Minibinder replacements against an Actinomycetospora 2'-5' RNA ligase family protein

A tryptophan on a strand of the target, a 2'-5' RNA ligase family protein from Actinomycetospora, offered a broad aromatic face in a site otherwise rich in histidines and arginines. The starting design was a helical minibinder of 76 residues. All structures and outcomes here come from prediction, and no affinity was measured.

Target: MSDPLIVSAVLAAGAQDDLDARRRRWFPAERLQVGAHLTLFHALPGDRAPEVAAALRELTGERPAPAITVGEAFGLGRGVAVRTPSPALKEIRATIADRFRDDLTAQDARPWRPHLTLQNKVGPDEARRTLASVRADHTPYDTVVEALALWRYRHGPWEAAGEFRFGPGAGRTTRSCT

Starting design: SEFKRYVFRIIDRMAEEGASDKEVYELFDAVEEMAERAYRSGNYSFHRELMEIAMKMGDYFPQLDDAFDELLAAFR

Predicted structure:
């Protein structure tokens, strides 16, 4: 398999900061290495990177930033996540999945259930306690997806391969395509 | 490599026979630990093999989706 491509959503800075802070609180400190992230695809074909980038550019151009909810918390078994429903983002993801359907891994072909992980790598009792705590403090709120980000996976470090911003005027001049 | 092929056969058998969540998580955690160790030691060839193993597990075992996302992100 060629080096796979990862597509993720970039949330508005306020939501990003909030979710990063929650991950710092709940994720085991020794295992926390990245900020909050919302993944659309884990392994699109790297040899089709120009086509993926073109699709992302097309789908973000002239579209407003999709609304997305930082939704209710739920248990992961060994952790806690929040749901992140977005009908507009789901439609965009489905369009990409359809265009690349013959190249999707089984993981990416499964029904997409958008979520953002606050905690993983803990025992079930700790996860249940965290879930209760998050539910007590968390009120779902709305925010936006500002961009889609494209990364190429290599031998560990992701290589940034583009950021495709939504919205008239914002997305037209900030494209990066390599 | 012989190691990767051996582990792939184990994963295939686990999927065919319906391995428990505990068995799936235990193998994934071991693969993740080895991948982290390989990366820190600069053994990028072995790290890549371990990531391929993790990807195969993610394809078979949906309960790993969140752990796999975290694993991918950890090596940025």
């Amino acid at each position: 398999m060629s080096d796979p491509l990862i597509v993720s959503a970039v949330l508005a800075a306020g939501a990003q900061d909030d979710l990063d802070a929650r991950r710092r609180r709940w994720f085991p400190a020794e295992r926390l290495q990245v900020g909050a992230h919302l993944t659309l695809f884990h392994a699109l074909p790297g040899d089709r990177a120009p086509e993926v980038a073109a699709a992302l550019r097309e789908l973000t151009g002239e579209r407003p930033a999709p609304a997305i909810t930082v939704g209710e918390a739920f248990g992961l078994g060994r952790g806690v996540a929040v749901r992140t429903p977005s009908p507009a983002l789901k439609e965009i993801r489905a369009t990409i999945a359809d265009r690349f359907r013959d190249d999707l891994t089984a993981q990416d072909a499964r029904p997409w259930r958008p979520h953002l992980t606050l905690q993983n790598k803990v025992g079930p009792d700790e996860a249940r306690r965290t879930l209760a705590s998050v539910r007590a403090d968390h009120t779902p709120y709305d925010t936006v997806v500002e961009a889609l980000a494209l990364w190429r996976y290599r031998h560990g470090p992701w290589e940034a391969a583009g950021e495709f911003r939504f919205g008239p005027g914002a997305g037209r001049t900030t494209r990066s395509c390599t | 490599s012989e190691f990767k092929r051996y582990v792939f056969r184990i994963i295939d058998r686990m999927a065919e026979e319906g391995a428990s969540d505990k068995e799936v998580y235990e193998l994934f955690d071991a693969v993740e630990e080895m991948a982290e160790r390989a990366y820190r030691s600069g053994n990028y060839s072995f790290h890549r093999e371990l990531m391929e193993i993790a990807m195969k597990m993610g394809d078979y075992f949906p309960q790993l989706d969140d752990a796999f996302d975290e694993l991918l992100a950890a090596f940025r």

Each mutant was compared with the template, the best design up to that point. Replaced residues belong to the binder, and the partners they touched belong to the target.

The first mutant was E36->D + F68->M. E36 in helix 2 grazed Q33, while F68 in helix 4 rested against H42 and Q107. Computed binding was essentially unchanged, and the template stayed. D36 still grazed Q33 and M68 only brushed Q107, so the ring seemed dispensable in this pairing.

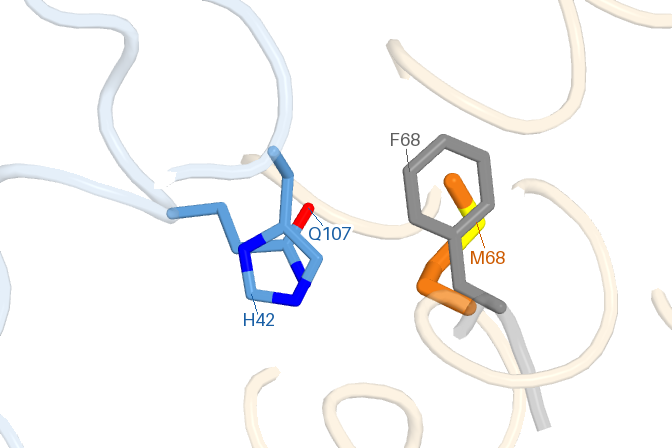
F68->M beside target H42 and Q107, with the old side chain gray, the new one orange and target residues blue. Each close-up shows one of several predicted models, with close polar atoms joined by dashes; only those that persist from model to model count as bonds in the text.

F28->L + F68->N replaced the same ring and another that lay marginally against K121. The calculation disfavored it. L28 remained marginal, N68 had no steady partner, and binder R48 lost its salt bridge to target D3. Asparagine may have been too small and polar where methionine had sufficed.

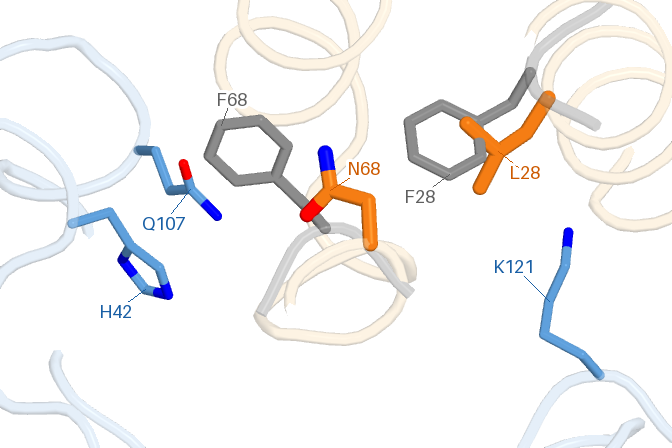
F68->N and F28->L with target H42, Q107 and K121.

E52->D + G58->A altered helix 3, where E52 had no steady partner and the G58 backbone hydrogen-bonded to R110. The pair was predicted to stabilize the complex and became the template. Both positions behaved as before, but binder M55, D69 and E70 gained contacts with target A43, H37 and T117, respectively. Alanine may have steadied the helix, though neither replacement was tested alone.

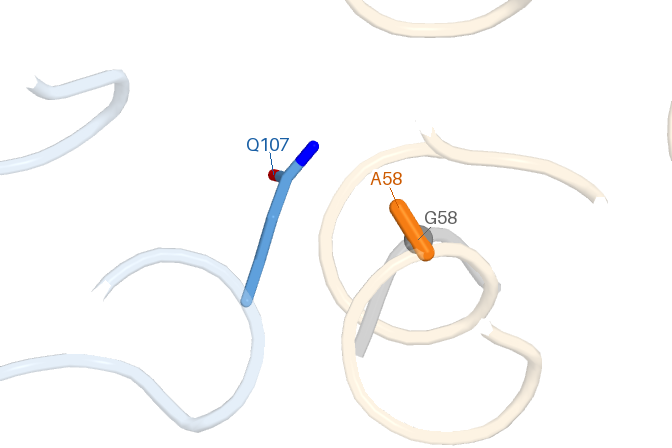
G58->A near target Q107.

In L72->F + A74->S, the leucine had nestled among I6, H42 and W158, and the alanine against Q33. Computed binding went down. S74 still met Q33, while F72 kept I6 and W158 but lost H42. The ring may have fitted less well, or serine may have weakened the helix.

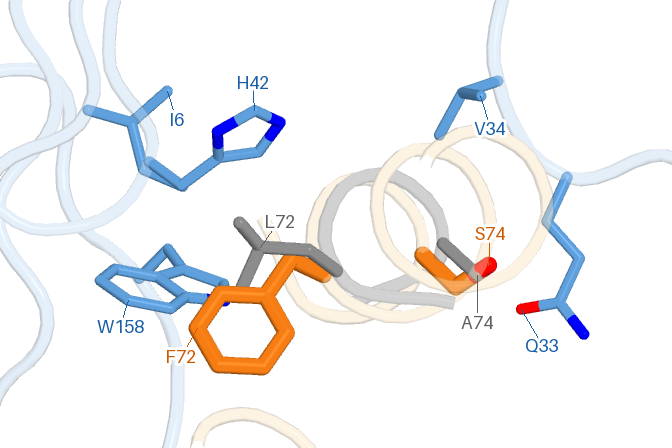
L72->F and A74->S with target I6, Q33, H42 and W158.

R40->E + D59->E changed an arginine that skimmed E30 and Q33, and an aspartate hydrogen-bonded to the backbone of A106 and Q107. This was predicted to destabilize the complex. E40 found no partner, and E59 lay against T105 and A106 without those bonds, its extra methylene probably misplacing the carboxylate.

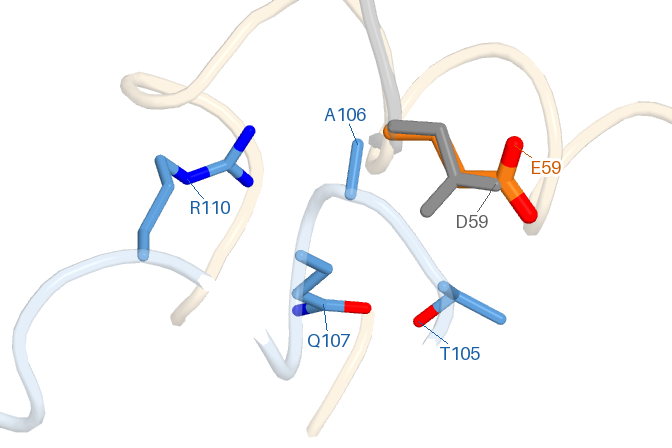
D59->E with target T105, A106, Q107 and R110.

D59->G + F75->P removed that aspartate's side chain and changed a residue paired backbone to backbone with W158. The mutant was disfavored by the calculation. G59 retained only its backbone bond to R110. P75, lacking an amide hydrogen, lost the pairing and met Q33. Either loss could have mattered.

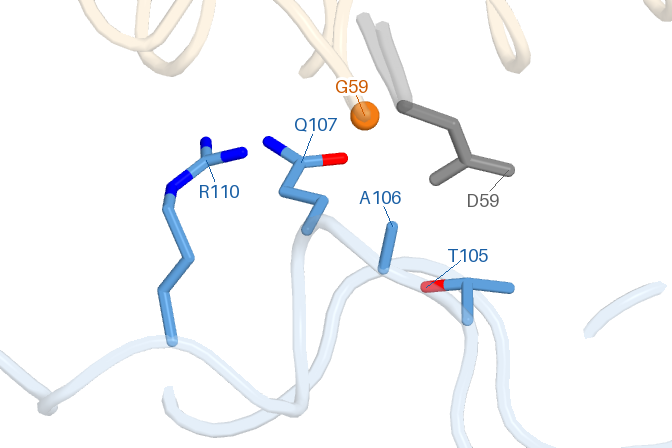
D59->G with target A106, Q107 and R110.

A73->L + R76->N involved an alanine against V34 and H37 and the terminal arginine against W151 and W158. Computed binding fell. Both kept their partners, and L73 also reached I6, but binder E70 left target T117 and binder R48 left Y153. The bulkier leucine may have shifted the binder.

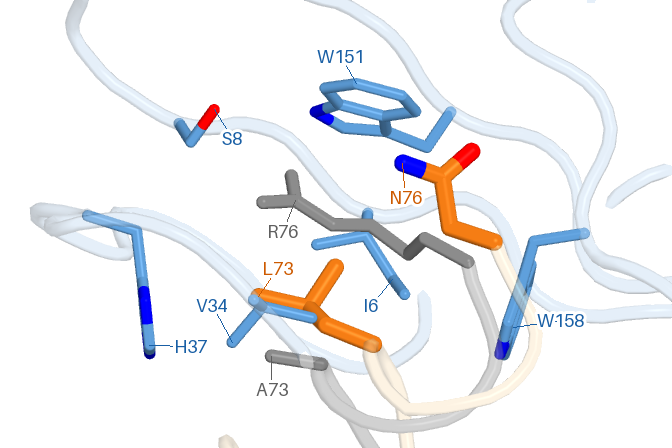
R76->N and A73->L with target I6, V34, H37, W151 and W158.

D69->L + A73->E changed that alanine along with an aspartate hydrogen-bonded to H37, T39 and H42. The calculation strongly disfavored it, and the binder could not be placed reliably. Leucine cannot make those side-chain bonds, and glutamate would have put a charge beside nonpolar V34, so either could have been responsible.

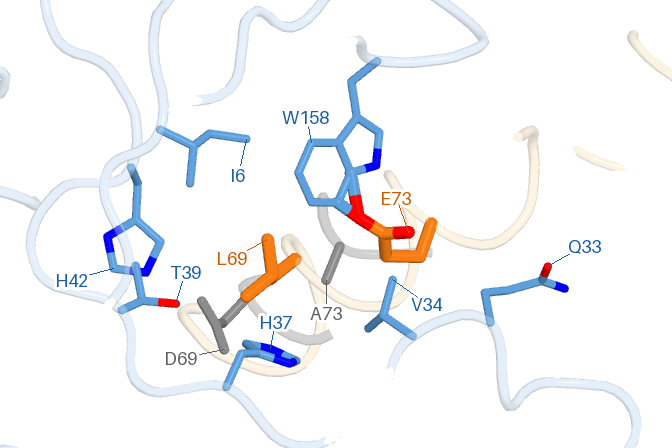
D69->L and A73->E with target V34, H37, T39 and H42.

E32->M + Y39->R acted on helix 2, where E32 formed a salt bridge with K121 and Y39 leaned on P157. Computed binding dropped sharply. M32 had no steady contact, and R39 merely grazed Q33. The helix had apparently lost both an electrostatic anchor and a ring-against-proline contact.

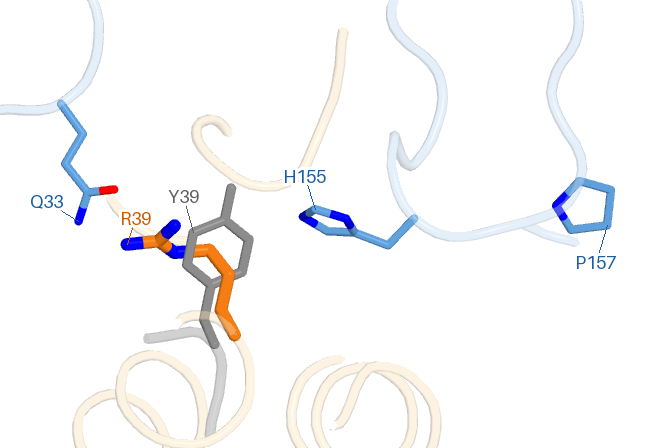
Y39->R with target Q33, H155 and P157.

In D65->Y + F75->Y, the aspartate had formed salt bridges with R110 and R113, and F75 had paired with the W158 backbone. The complex was predicted to be destabilized. Y75 preserved the pairing. Y65 lay against Q107 and R110 without the salt bridges, and binder A58 and D59 lost hydrogen bonds nearby, making the missing charge the likelier cause.

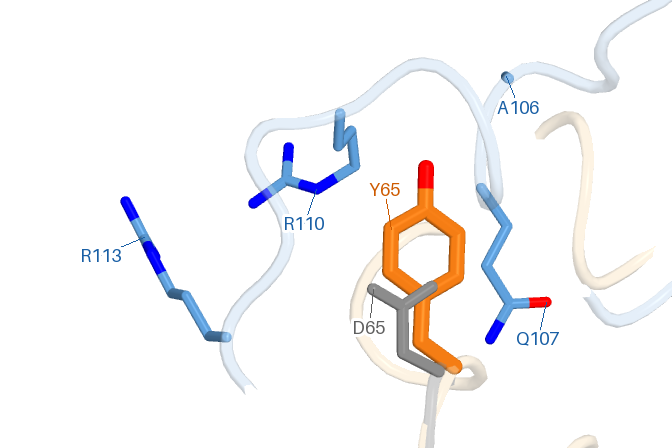
D65->Y with target Q107, R110 and R113.

L72->F + F75->P combined two earlier replacements, at the leucine among I6, H42 and W158 and the phenylalanine paired with W158. Computed binding held about level, and the template was retained. F72 lost H42, and neither position kept its backbone bond to W158. This tolerance cast suspicion on their earlier companions, A74->S and D59->G, although effects need not add.

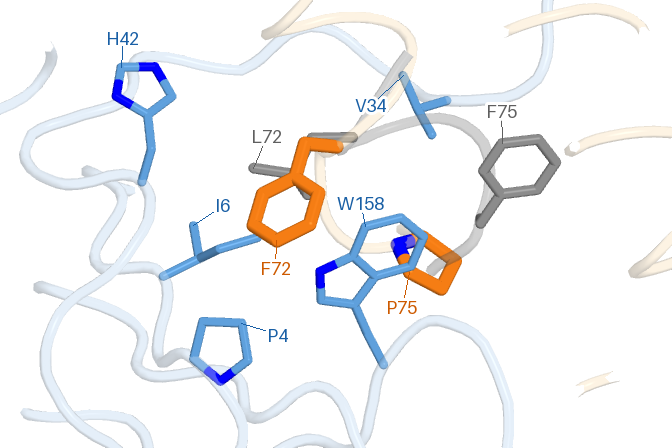
L72->F and F75->P with target I6, H42 and W158.

D66->R + E70->R reversed two charges in helix 4. D66 had touched L76 and hydrogen-bonded to H115 and N120, while E70 had a salt bridge to R23 and lay against F27 and T117. The mutant was heavily disfavored by the calculation, with no dependable placement. Long cationic side chains probably crowded this surface and were repelled by target R23.

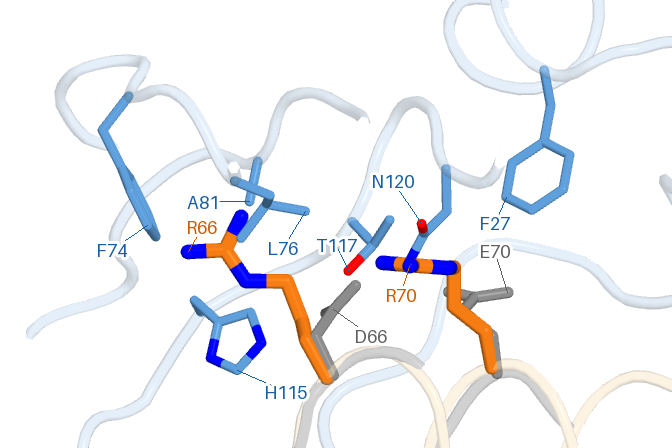
D66->R and E70->R laid onto the template's pose, with target F27, L76, H115, T117 and N120.

Y25->R + P62->A replaced a tyrosine lightly touching R78 and a proline resting on R110. Computed binding declined. R25 had no steady partner, while A62 still touched R110. These small contact changes explained little; repulsion from R78 or a looser start to helix 4 were both possible.

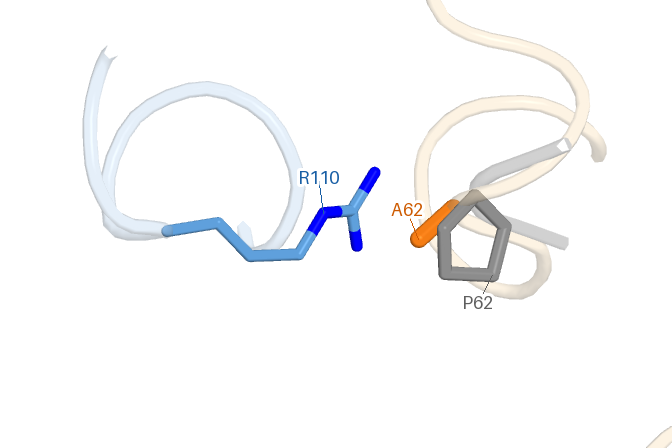
P62->A beside target R110.

M55->F + D66->A changed a helix 3 methionine against A43 and the aspartate bonded to H115 and N120. The calculation favored it, and it became the template. F55 spanned P4, A43 and W158, while A66 kept only L76, and binder D69 lost its bonds to target H37 and T39. Added packing may have outweighed the lost hydrogen bonds, or removing a partly buried charge may itself have helped.

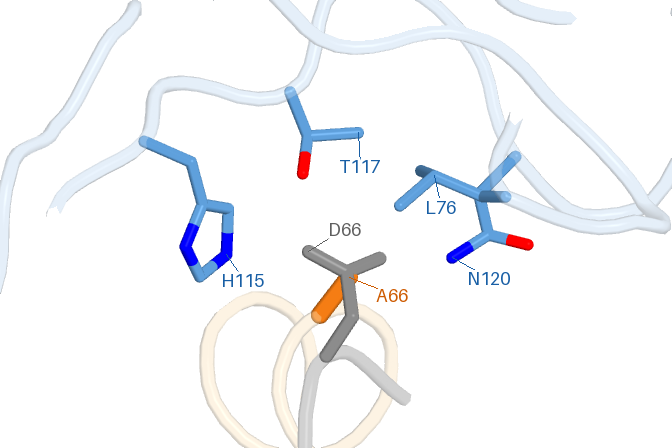
D66->A with target L76, H115, T117 and N120.

F55->Q + A67->D replaced that new ring on P4, A43 and W158, plus an alanine just reaching N120. Computed binding went up, and both replacements were carried forward. Q55 lay against T105 and hydrogen-bonded to Q107. D67 formed a salt bridge with R78 and a hydrogen bond with N120, while binder M51 and F75 settled against target W158. Well-matched polar partners plausibly more than repaid the ring's loss, though the credit could not be divided.

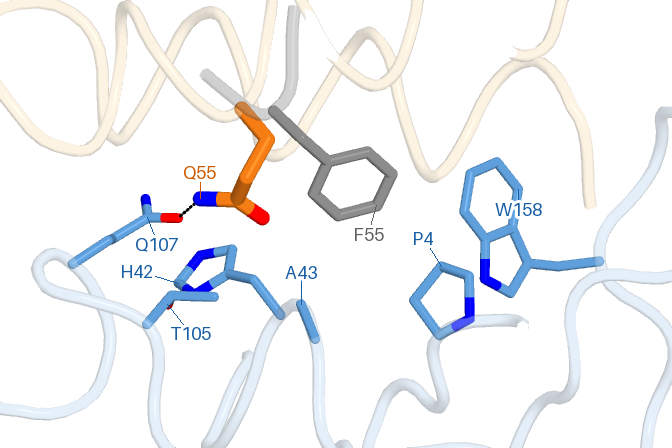
F55->Q with target P4, A43, T105, Q107 and W158.

In Y44->E + L72->M, the tyrosine had covered H155 and G156, and the leucine had sat among I6, H42 and W158. This was predicted to destabilize the complex. E44 scarcely reached H155, and M72 lost H42. Since F72 had also lost H42 in a tolerated mutant, removing the tyrosine seemed the likelier cause.

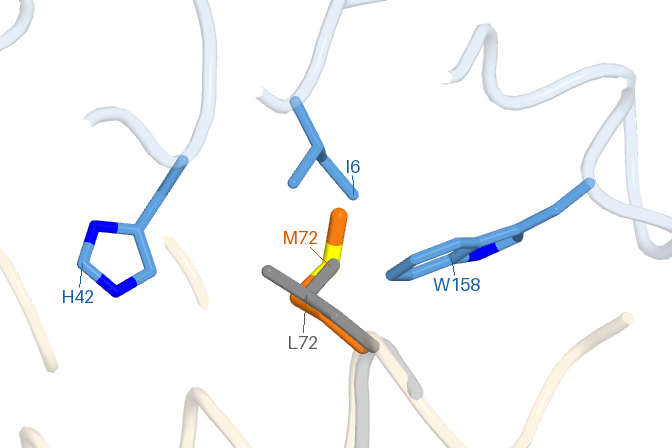
L72->M with target I6, H42 and W158.

Q55->S + D69->L changed the glutamine bonded to Q107 and the aspartate bonded to H42. Computed binding went down steeply. S55 had no steady partner, and L69 touched T39 and H42 without hydrogen bonding. Both mutants containing L69 fared very badly, suggesting a need for polarity there, although each carried another replacement.

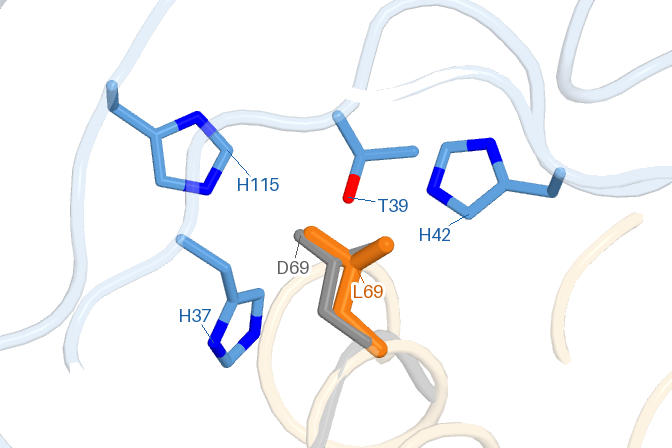
D69->L with target H37, T39, H42 and H115.

The best design was therefore the F55->Q + A67->D mutant, which differed from the start by E52->D + M55->Q + G58->A + D66->A + A67->D. The calculation favored it over the start by a wide margin and modelled its interface confidently.

Final design: SEFKRYVFRIIDRMAEEGASDKEVYELFDAVEEMAERAYRSGNYSFHRELMDIAQKMADYFPQLDADFDELLAAFR

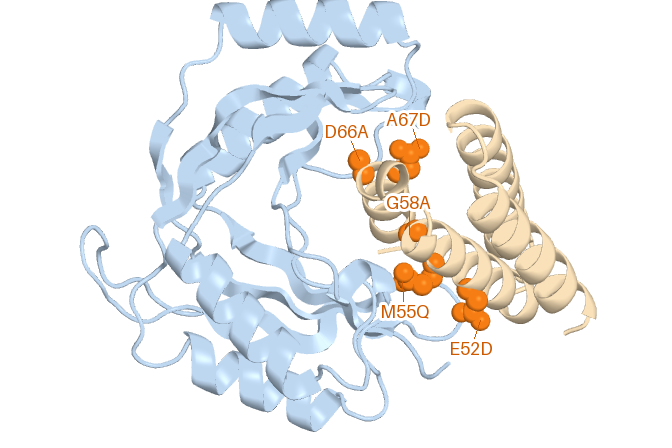
The final complex, with the target pale blue, the binder pale orange and side chains that differ from the start as orange spheres.

The predictions, all drawn from paired replacements, favored a binder that presented acidic side chains to this target's polar and basic patches. These were D69 at target H42, E70 at R23, D65 at R110, D67 at R78 and N120, E32 at K121, and a short D59 at the A106 and Q107 backbone. They also favored binder Y39 and Y44 over the target's H155 to P157 loop, a nonpolar residue at 72 against I6 and W158, and alanine at 73 beside V34. The best design had alanine at 58 and 66 and glutamine at 55, reaching target Q107, while positions 68 and 75 allowed some variation. The changes to avoid, by the same predictions, were arginines at 66 and 70, leucine at 69, altering the length of D59, enlarging A73, and giving up the loop-facing tyrosines or the acids at 32 and 65.